# Side-chain edits in a minibinder for an AraC/XylS-type domain

The target was an HTH araC/xylS-type domain-containing protein from *Portibacter lacus*, possibly one domain of it: MVNVVLNKGEIGIKTKAAAEPIDHADQLLLKIKSKMEEEKLYLNPKLKLNDLADAVELNRNMVSRLLNEEYLHGFSNFVNEMRVNEAMKLIHLRSDLSLEGIGYEAGFNSKSSFFSAFKKISGLTPAQFKKNMQTA

The starting design was an 81-residue minibinder: EEEELESLARIMMYMLEQFAKRNGADAEEAEKMQSSFEKYFEEIKAEAKKSGNKDKNRDELFDKMIDAAFKVMREYARSRQ

Predicted structure:
């Protein structure tokens, strides 16, 4: 199995190892996810790809590539999934907080970004999710 | 116990159903998402039985259930291009 040329079907695929397979990609991705969760890096609304790469001691481009293989829009979607997961837990555990307050606690820096990401990722508004948690 | 996990699983499956409708999934695609989640759910249940640590286990199980649902959604999105 050569370099996983990915067989993009481009005529005259040329290059050397246009895309090398990432050895241990699953293990590296698990390391990235674990670091995010253990240190709750996603709660920082200003988290950048470089910050995550530094935290896991991996090359920025490698982290970007790993995330883009699993997440539509890569790093952005990865972070927002973690934040939305946190928001779902807070909806369950902190009924004293408003939905807007939950968004800030989950690492979003605005109500609109929270509601948009939550709906895009889960398919539900935060209010719809809360309602289902209460009736379940 | 297992009843709480079943309730959470039903909520995740409802979420997947709404996601499928919103994204125009046909019946086969929607069924595939549900089946994929059920497979992850069975794995999560099996792991939970081995652990035995109730309170910490519950938070971790909640995380795993949500992550499994998101993983199914990502797999669908990738398959549609």
């Amino acid at each position: 199995m050569v370099n996983v040329v990915l067989n993009k079907g481009e005529i005259g695929i040329k290059t050397k190892a246009a895309a090398e397979p990432i050895d241990h990609a699953d293990q590296l991705l698990l390391k990235i996810k674990s670091k995010m969760e253990e240190e709750k890096l996603y709660l920082n609304p200003k988290l950048k790809l470089n910050d995550l790469a530094d935290a896991v001691e991996l090359n920025r481009n490698m982290v970007s590539r790993l995330l883009n293989e699993e997440y539509l829009h890569g790093f952005s979607n990865f972070v927002n999934e973690m934040r939305v997961n946190e928001a779902m837990k807070l909806i369950h555990l902190r009924s004293d907080l408003s939905l807007e307050g939950i968004g800030y606690e989950a690492g979003f820096n605005s109500k609109s970004s929270f509601f948009s990401a939550f709906k895009k990722i889960s398919g539900l508004t935060p209010a719809q999710f809360k309602k289902n948690m209460q009736t379940a | 116990e297992e009843e709480e996990l079943e309730s959470l699983a039903r909520i995740m499956m409802y979420m997947l159903e709404q996601f499928a409708k919103r994204n125009g999934a046909d019946a086969e695609e929607a069924e595939k998402m549900q089946s994929s989640f059920e497979k992850y759910f069975e794995e999560i249940k099996a792991e939970a039985k081995k652990s035995g640590n109730k309170d910490k286990n519950r938070d971790e199980l909640f995380d795993k259930m949500i992550d499994a649902a998101f993983k199914v959604m990502r797999e669908y999105a990738r398959s549609r291009q």

The site was largely helical, with nonpolar side chains such as the target's Met88, Ile121, Leu124 and Met133 lying among charged ones such as Glu70, Glu81 and Lys89. The binder met it with helices 1 and 3. All structures, and all judgements of whether binding rose, fell or held steady, came from computation rather than experiment. Each mutant was compared with the template, the best design up to that point.

## 1. F62E + F70L

This mutant scored far below the template. The binder's Phe62 had rested against the target's Lys89, His92 and Met133, and its Phe70 against Glu81, Asn85, Met88 and Ile121. Both rings were removed, and no reliable complex was modelled, so neither edit could be singled out.

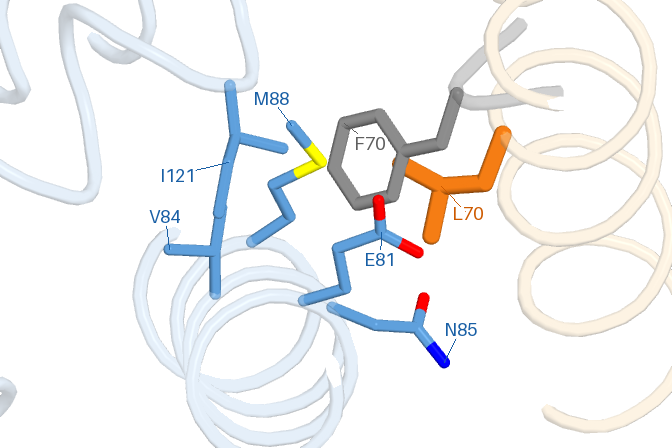
F70L beside target Glu81, Val84, Asn85, Met88 and Ile121, with the old side chain gray, the new one orange and target residues blue. Only one of the repeated predictions is pictured each time, with dashes for its possible hydrogen bonds; the discussion ignores those that don't recur across predictions.

## 2. M15K + F62I + F70Y + R74K

Predicted affinity decreased sharply, and the binder's placement became uncertain. Its Met15 had lain against target Met88, Ser122 and Leu124, a mostly nonpolar setting that may not suit lysine. The edits also altered both phenylalanines and replaced Arg74, which had formed salt bridges with target Glu70 and Glu81.

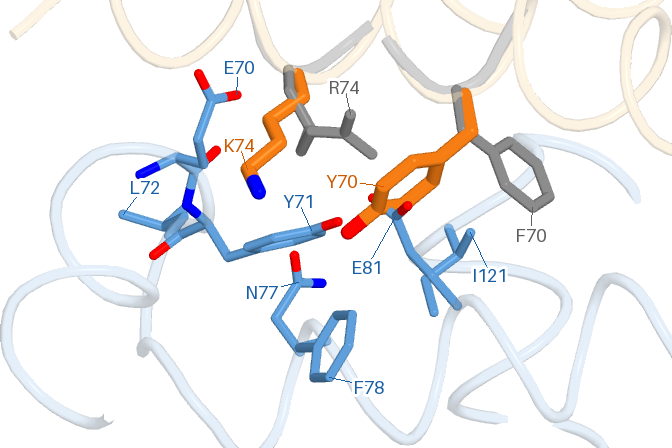
F70Y and R74K laid onto the template's pose, near target Glu70, Tyr71, Glu81 and Ile121.

## 3. M12A + R58Q + F62W + F70K

The mutant was predicted to bind much worse, with no dependable pose. Binder Met12 and Arg58 had only grazed the target. Suspicion therefore fell more on the bulkier ring at 62 and on the charge at 70, where phenylalanine had covered target Met88 and Ile121.

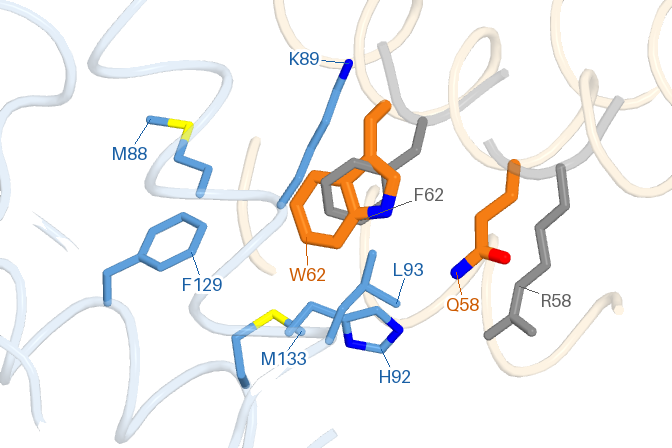
F62W and R58Q near target Lys89, His92, Leu93 and Met133.

## 4. F70Y + R74N

This pair also scored far below the template and gave no credible complex. Tyrosine added a hydroxyl to a closely packed ring. Asparagine, short and neutral, could not reproduce the salt bridges from binder Arg74 to target Glu70 and Glu81. Either change might have been responsible.

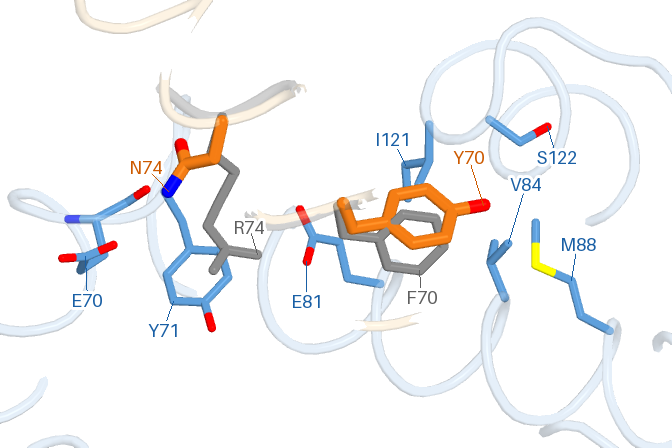
F70Y and R74N laid onto the template's pose, near target Glu70, Tyr71, Glu81 and Met88.

## 5. M12I + Y14E + F70Y + R78K

A large decrease in predicted affinity followed, and the pose was unresolved. Binder Tyr14 had packed against target Leu124 and Asn132, and Arg78 against Glu70. Tyrosine at binder position 70 again accompanied a loss, although it was never tested alone.

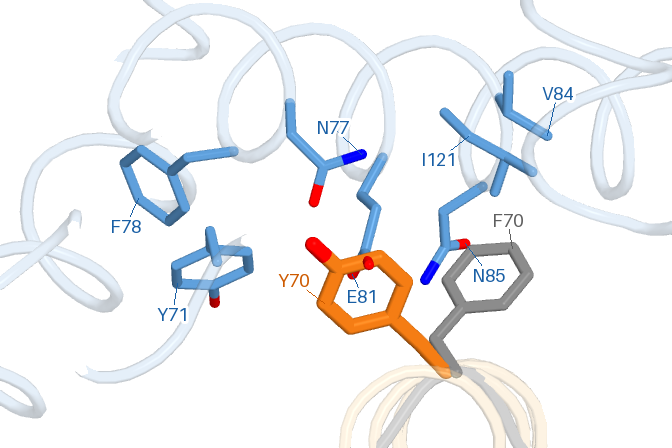
F70Y laid onto the template's pose, among target Tyr71, Glu81, Val84 and Ile121.

## 6. I11Q + M15F + D67S + F70I

The mutant was predicted to bind far worse and could not be placed reliably. Glutamine made binder position 11 polar where isoleucine had touched target Met133 and Ala136. The side chains at 15 and 70, both contacting target Met88, changed shape, while Asp67 had been marginal.

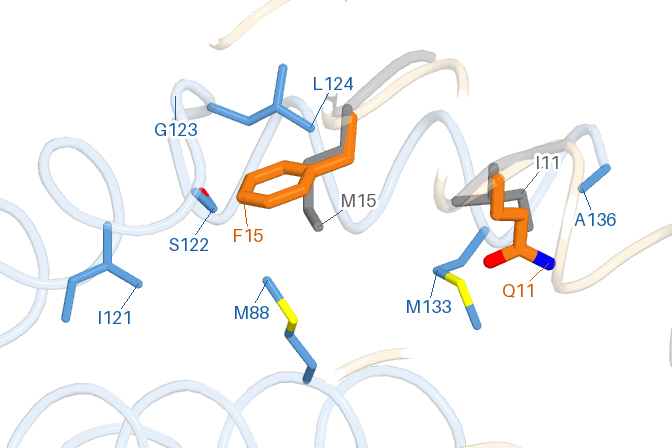
M15F and I11Q laid onto the template's pose, near target Met88, Ser122, Leu124 and Met133.

## 7. I11S + I66L + D67E + F70D

These edits scored far below the template, leaving no trustworthy pose. Aspartate at binder position 70 would have exchanged ring packing for a negative charge near target Glu81, a plausible penalty. However, Ile11 and Ile66 were replaced too, the latter having contacted target Asn85 and Met88.

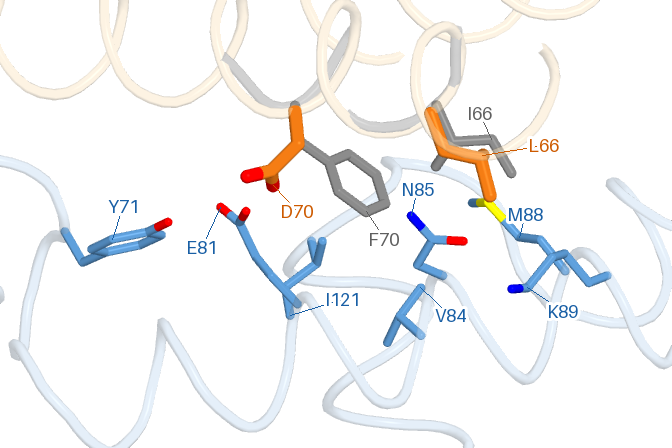
F70D and I66L laid onto the template's pose, near target Glu81, Asn85, Met88 and Ile121.

## 8. D63A

Predicted affinity increased greatly, and this mutant became the template. Binder Asp63 had formed a salt bridge with target Lys89. Alanine gave that up, but still packed against the lysine and gained a backbone hydrogen bond to target Asn85.

Elsewhere, binder Met12 settled against target Phe129, and binder Asp67 paired with target Lys33, although it also approached the like-charged Glu81. The smaller side chain may have let the helices seat more closely, outweighing the lost salt bridge.

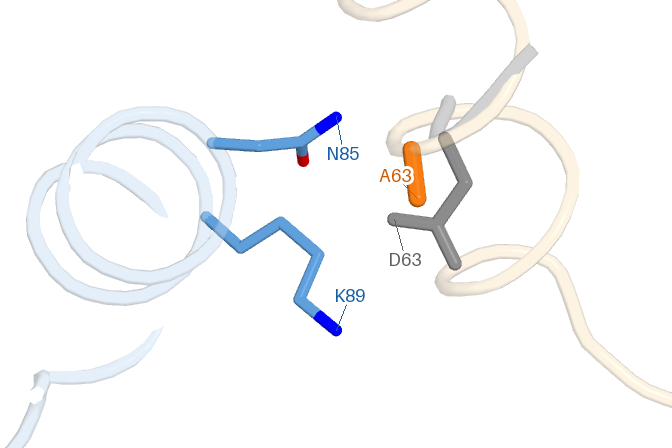
D63A beside target Asn85 and Lys89.

## 9. M12Y

This single edit was predicted to bind much worse, and no convincing complex remained. Binder Met12 had packed against target Phe129. A rigid, bulky tyrosine probably could not fit the space occupied by the flexible methionine.

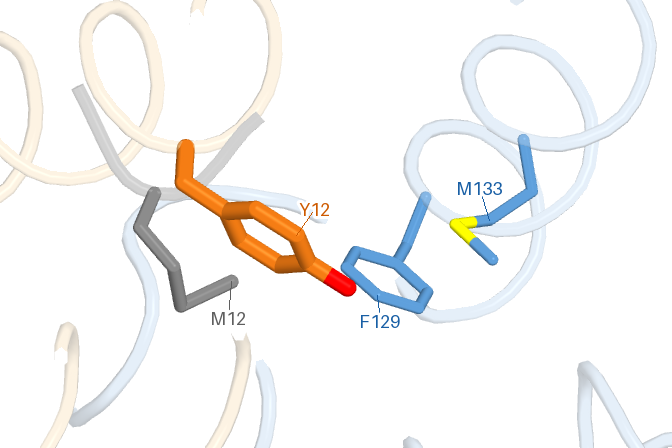
M12Y beside target Phe129 and Met133.

## 10. F70W

Tryptophan scored far below the template, with the pose left uncertain. Binder Phe70 had been surrounded by target Glu81, Val84, Asn85, Met88 and Ile121. This isolated edit showed that being aromatic was not enough, and it suggested a pocket closely matched to phenylalanine.

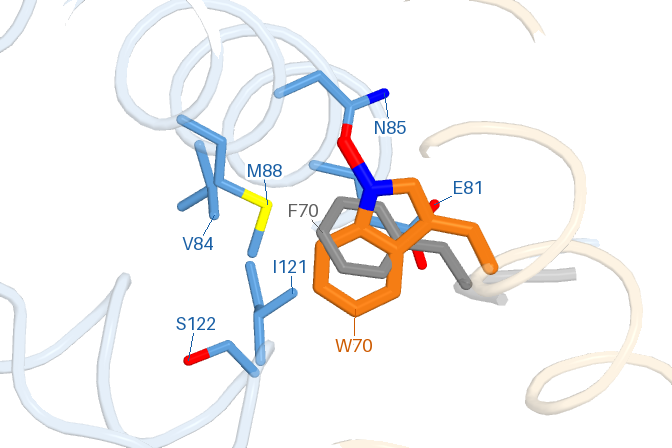
F70W among target Glu81, Val84, Asn85, Met88 and Ile121.

## 11. S7M + D67G

The mutant was predicted to bind better and was carried forward. Binder Met7 packed against target Ala136, as serine had, but offered more nonpolar surface. Gly67 only brushed target Asn85, losing both the salt bridge to Lys33 and the unfavorable approach to Glu81. Added packing or relief of repulsion could each have contributed.

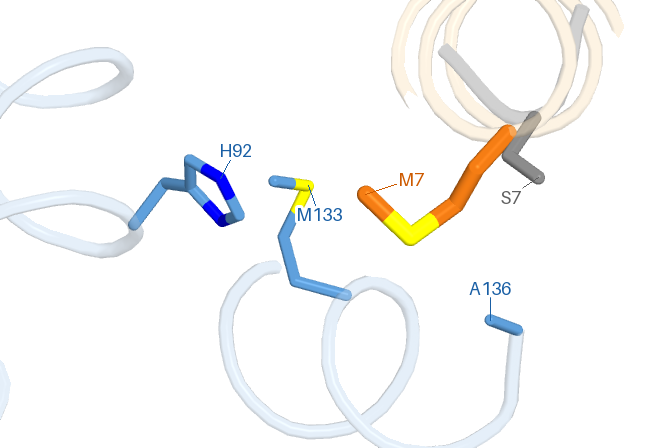
S7M near target His92, Met133 and Ala136.

## 12. E4S + R10L + M15F + G67A

Predicted affinity decreased steeply, without a reliable pose. Binder Glu4 had hydrogen-bonded to target His92, and Met15 had packed against target Ser122 and Leu124, whereas Arg10 and Gly67 had scarcely reached the target. A lost hydrogen bond or crowding at 15 was the likelier cause.

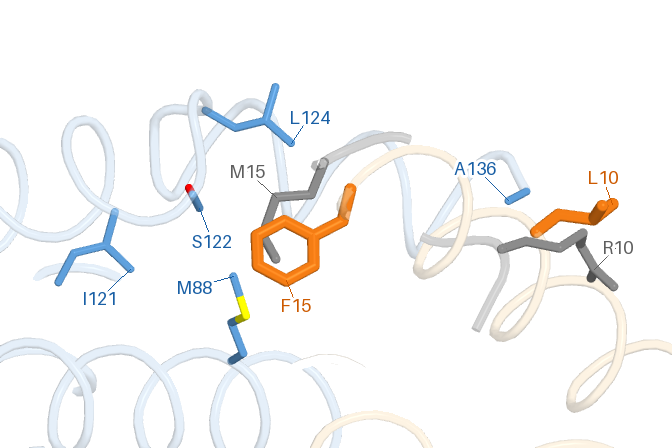
M15F and R10L near target Met88, Ser122, Leu124 and Ala136.

## 13. N23Y + F62V + G67S + K71E

This combination scored above the template and replaced it. Binder Asn23 had made no lasting contact, but Tyr23 packed against target Leu72 and hydrogen-bonded to its backbone. Binder Val62 kept the contact with target His92 while releasing Lys89, which now formed a hydrogen bond with Ser67. Binder position 71 stayed clear of the target.

The pose also shifted. Binder Leu8 met target Phe129, Met12 moved from Phe129 to Met88, and Tyr14 reached Gly123, while Ala63 lost its hydrogen bond to Asn85. The new polar contacts plausibly helped, but no edit could take the credit alone.

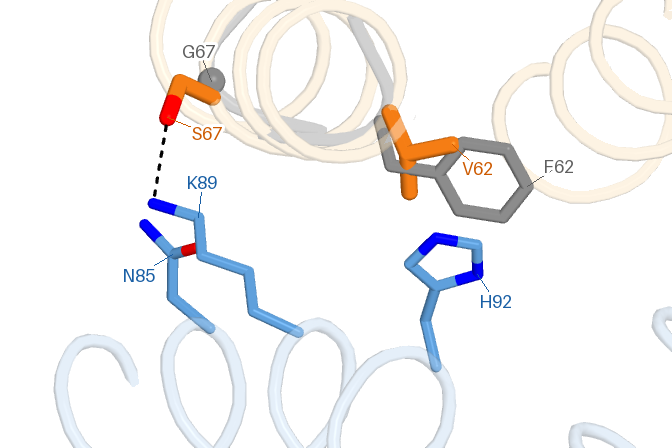
F62V and G67S near target Asn85, Lys89 and His92, with the old binder laid onto the new pose.

## 14. F19L

The mutant was predicted to bind far worse. Neither phenylalanine nor leucine at binder position 19 made steady contact with the target, so the interface did not explain the result. The ring may have supported the binder's own fold.

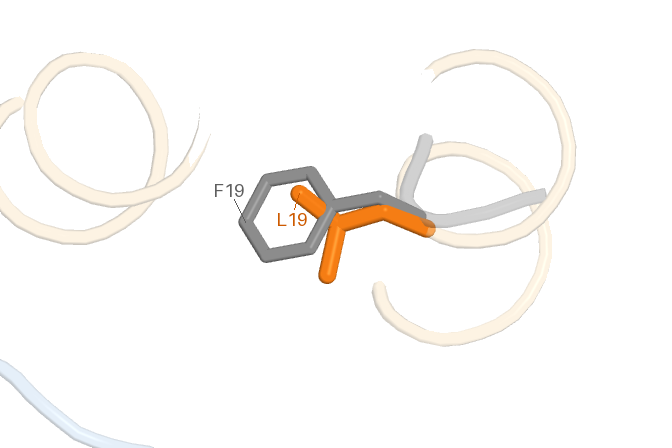
F19L, with no target residue close enough to be drawn.

## 15. I11V + R22Q + N53Y + M73I

These edits scored far below the template, although the edited positions largely kept their contacts. Binder Val11 still touched target Phe129, Asn132 and Met133. Gln22 retained arginine's hydrogen bond to the backbone of target Lys120 and added one to that of Lys119. Position 53 remained out of contact, and 73 remained marginal.

The pose moved, undoing the packing recently gained by binder Leu8, Met12 and Tyr14. New contacts appeared, including binder Met15 with target Met88, and this exchange did not clearly account for so large a loss.

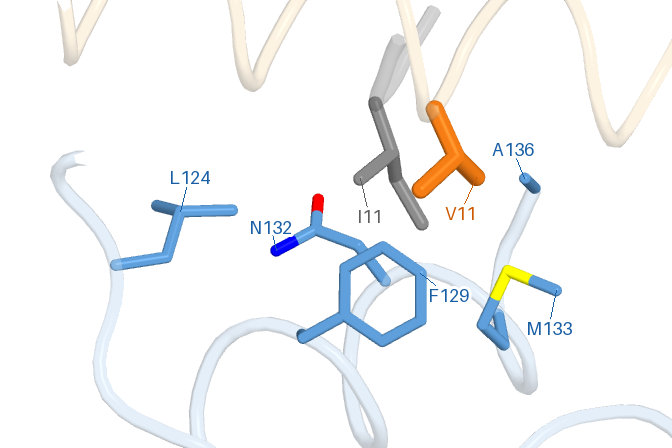
I11V near target Leu124, Phe129, Asn132 and Met133.

## 16. L8R + M15I + A63G + S67I

A large decrease in predicted affinity came with an unresolved pose. Arginine introduced charge where binder Leu8 had packed against target Phe129 and Met133. Binder Met15 had touched target Ser122, and Ala63 and Ser67 had both engaged Lys89. Isoleucine at 67 could not keep serine's side-chain hydrogen bond, one of several possible causes.

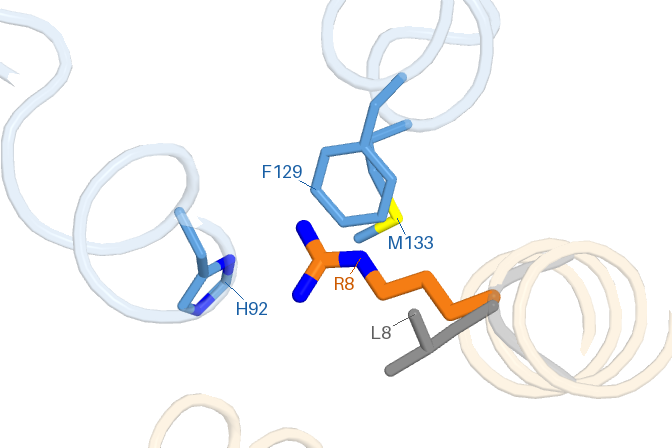
L8R laid onto the template's pose, near target His92, Phe129 and Met133.

## 17. I66L

Leucine was predicted to bind much worse, and no dependable complex was obtained. Binder Ile66 had packed against target Met88 and Lys89. Because the two side chains are isomers of similar hydrophobicity, the loss pointed to a need for isoleucine's particular branching.

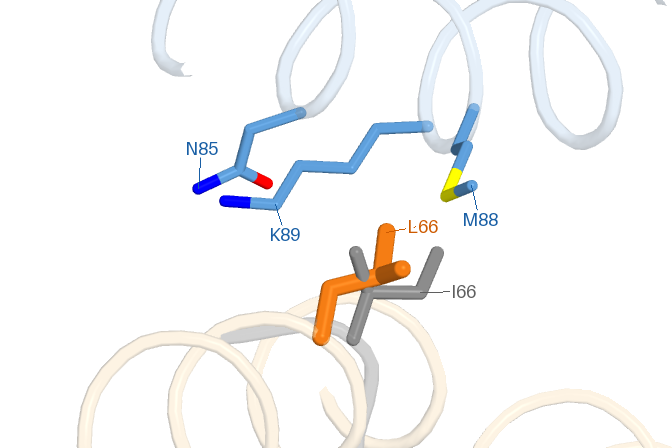
I66L laid onto the template's pose, beside target Asn85, Met88 and Lys89.

## The final design and the target's preferences

The best design was mutant 13, which carried S7M + N23Y + F62V + D63A + D67S + K71E relative to the start. It scored far above the starting design, and its interface was predicted with confidence.

Final sequence: EEEELEMLARIMMYMLEQFAKRYGADAEEAEKMQSSFEKYFEEIKAEAKKSGNKDKNRDELVAKMISAAFEVMREYARSRQ

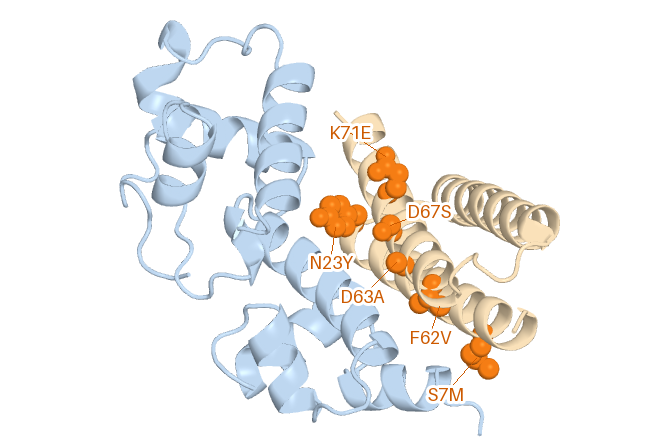
The final complex, with the target pale blue, the binder pale orange and side chains that differ from the start as orange spheres.

The predictions favored a closely fitted nonpolar center on binder helix 3, with Phe70 against target Val84, Met88 and Ile121, and Ile66 against Met88 and Lys89. Every mutant that changed either position scored far lower, including the single edits F70W and I66L. Helix 1 extended this surface, placing Leu8 and Ile11 on target Phe129 and Met133, Met12 on Met88, Tyr14 on Leu124 and Met15 on Ser122. Apart from Met12, these were changed only in combinations, so the case for each was weaker.

Near target Lys89 and His92, the predictions favored compact side chains, most clearly alanine at 63, with valine at 62 and serine at 67 supported only as part of a group. Polar contacts bordered the center: binder Glu4 and Asp59 bonded to target His92, Arg22 and Tyr23 to the backbones of Lys120 and Leu72, and Arg74 and Arg78 to the acidic Glu81, Glu70 and Asp26.

The models argued against bulkier rings at 12 and 70, altered branching at 66 and, less directly, charges in the nonpolar center. They also favored keeping Phe19 despite its lack of steady target contact, whereas the salt bridges from Asp63 and Asp67 were dispensable.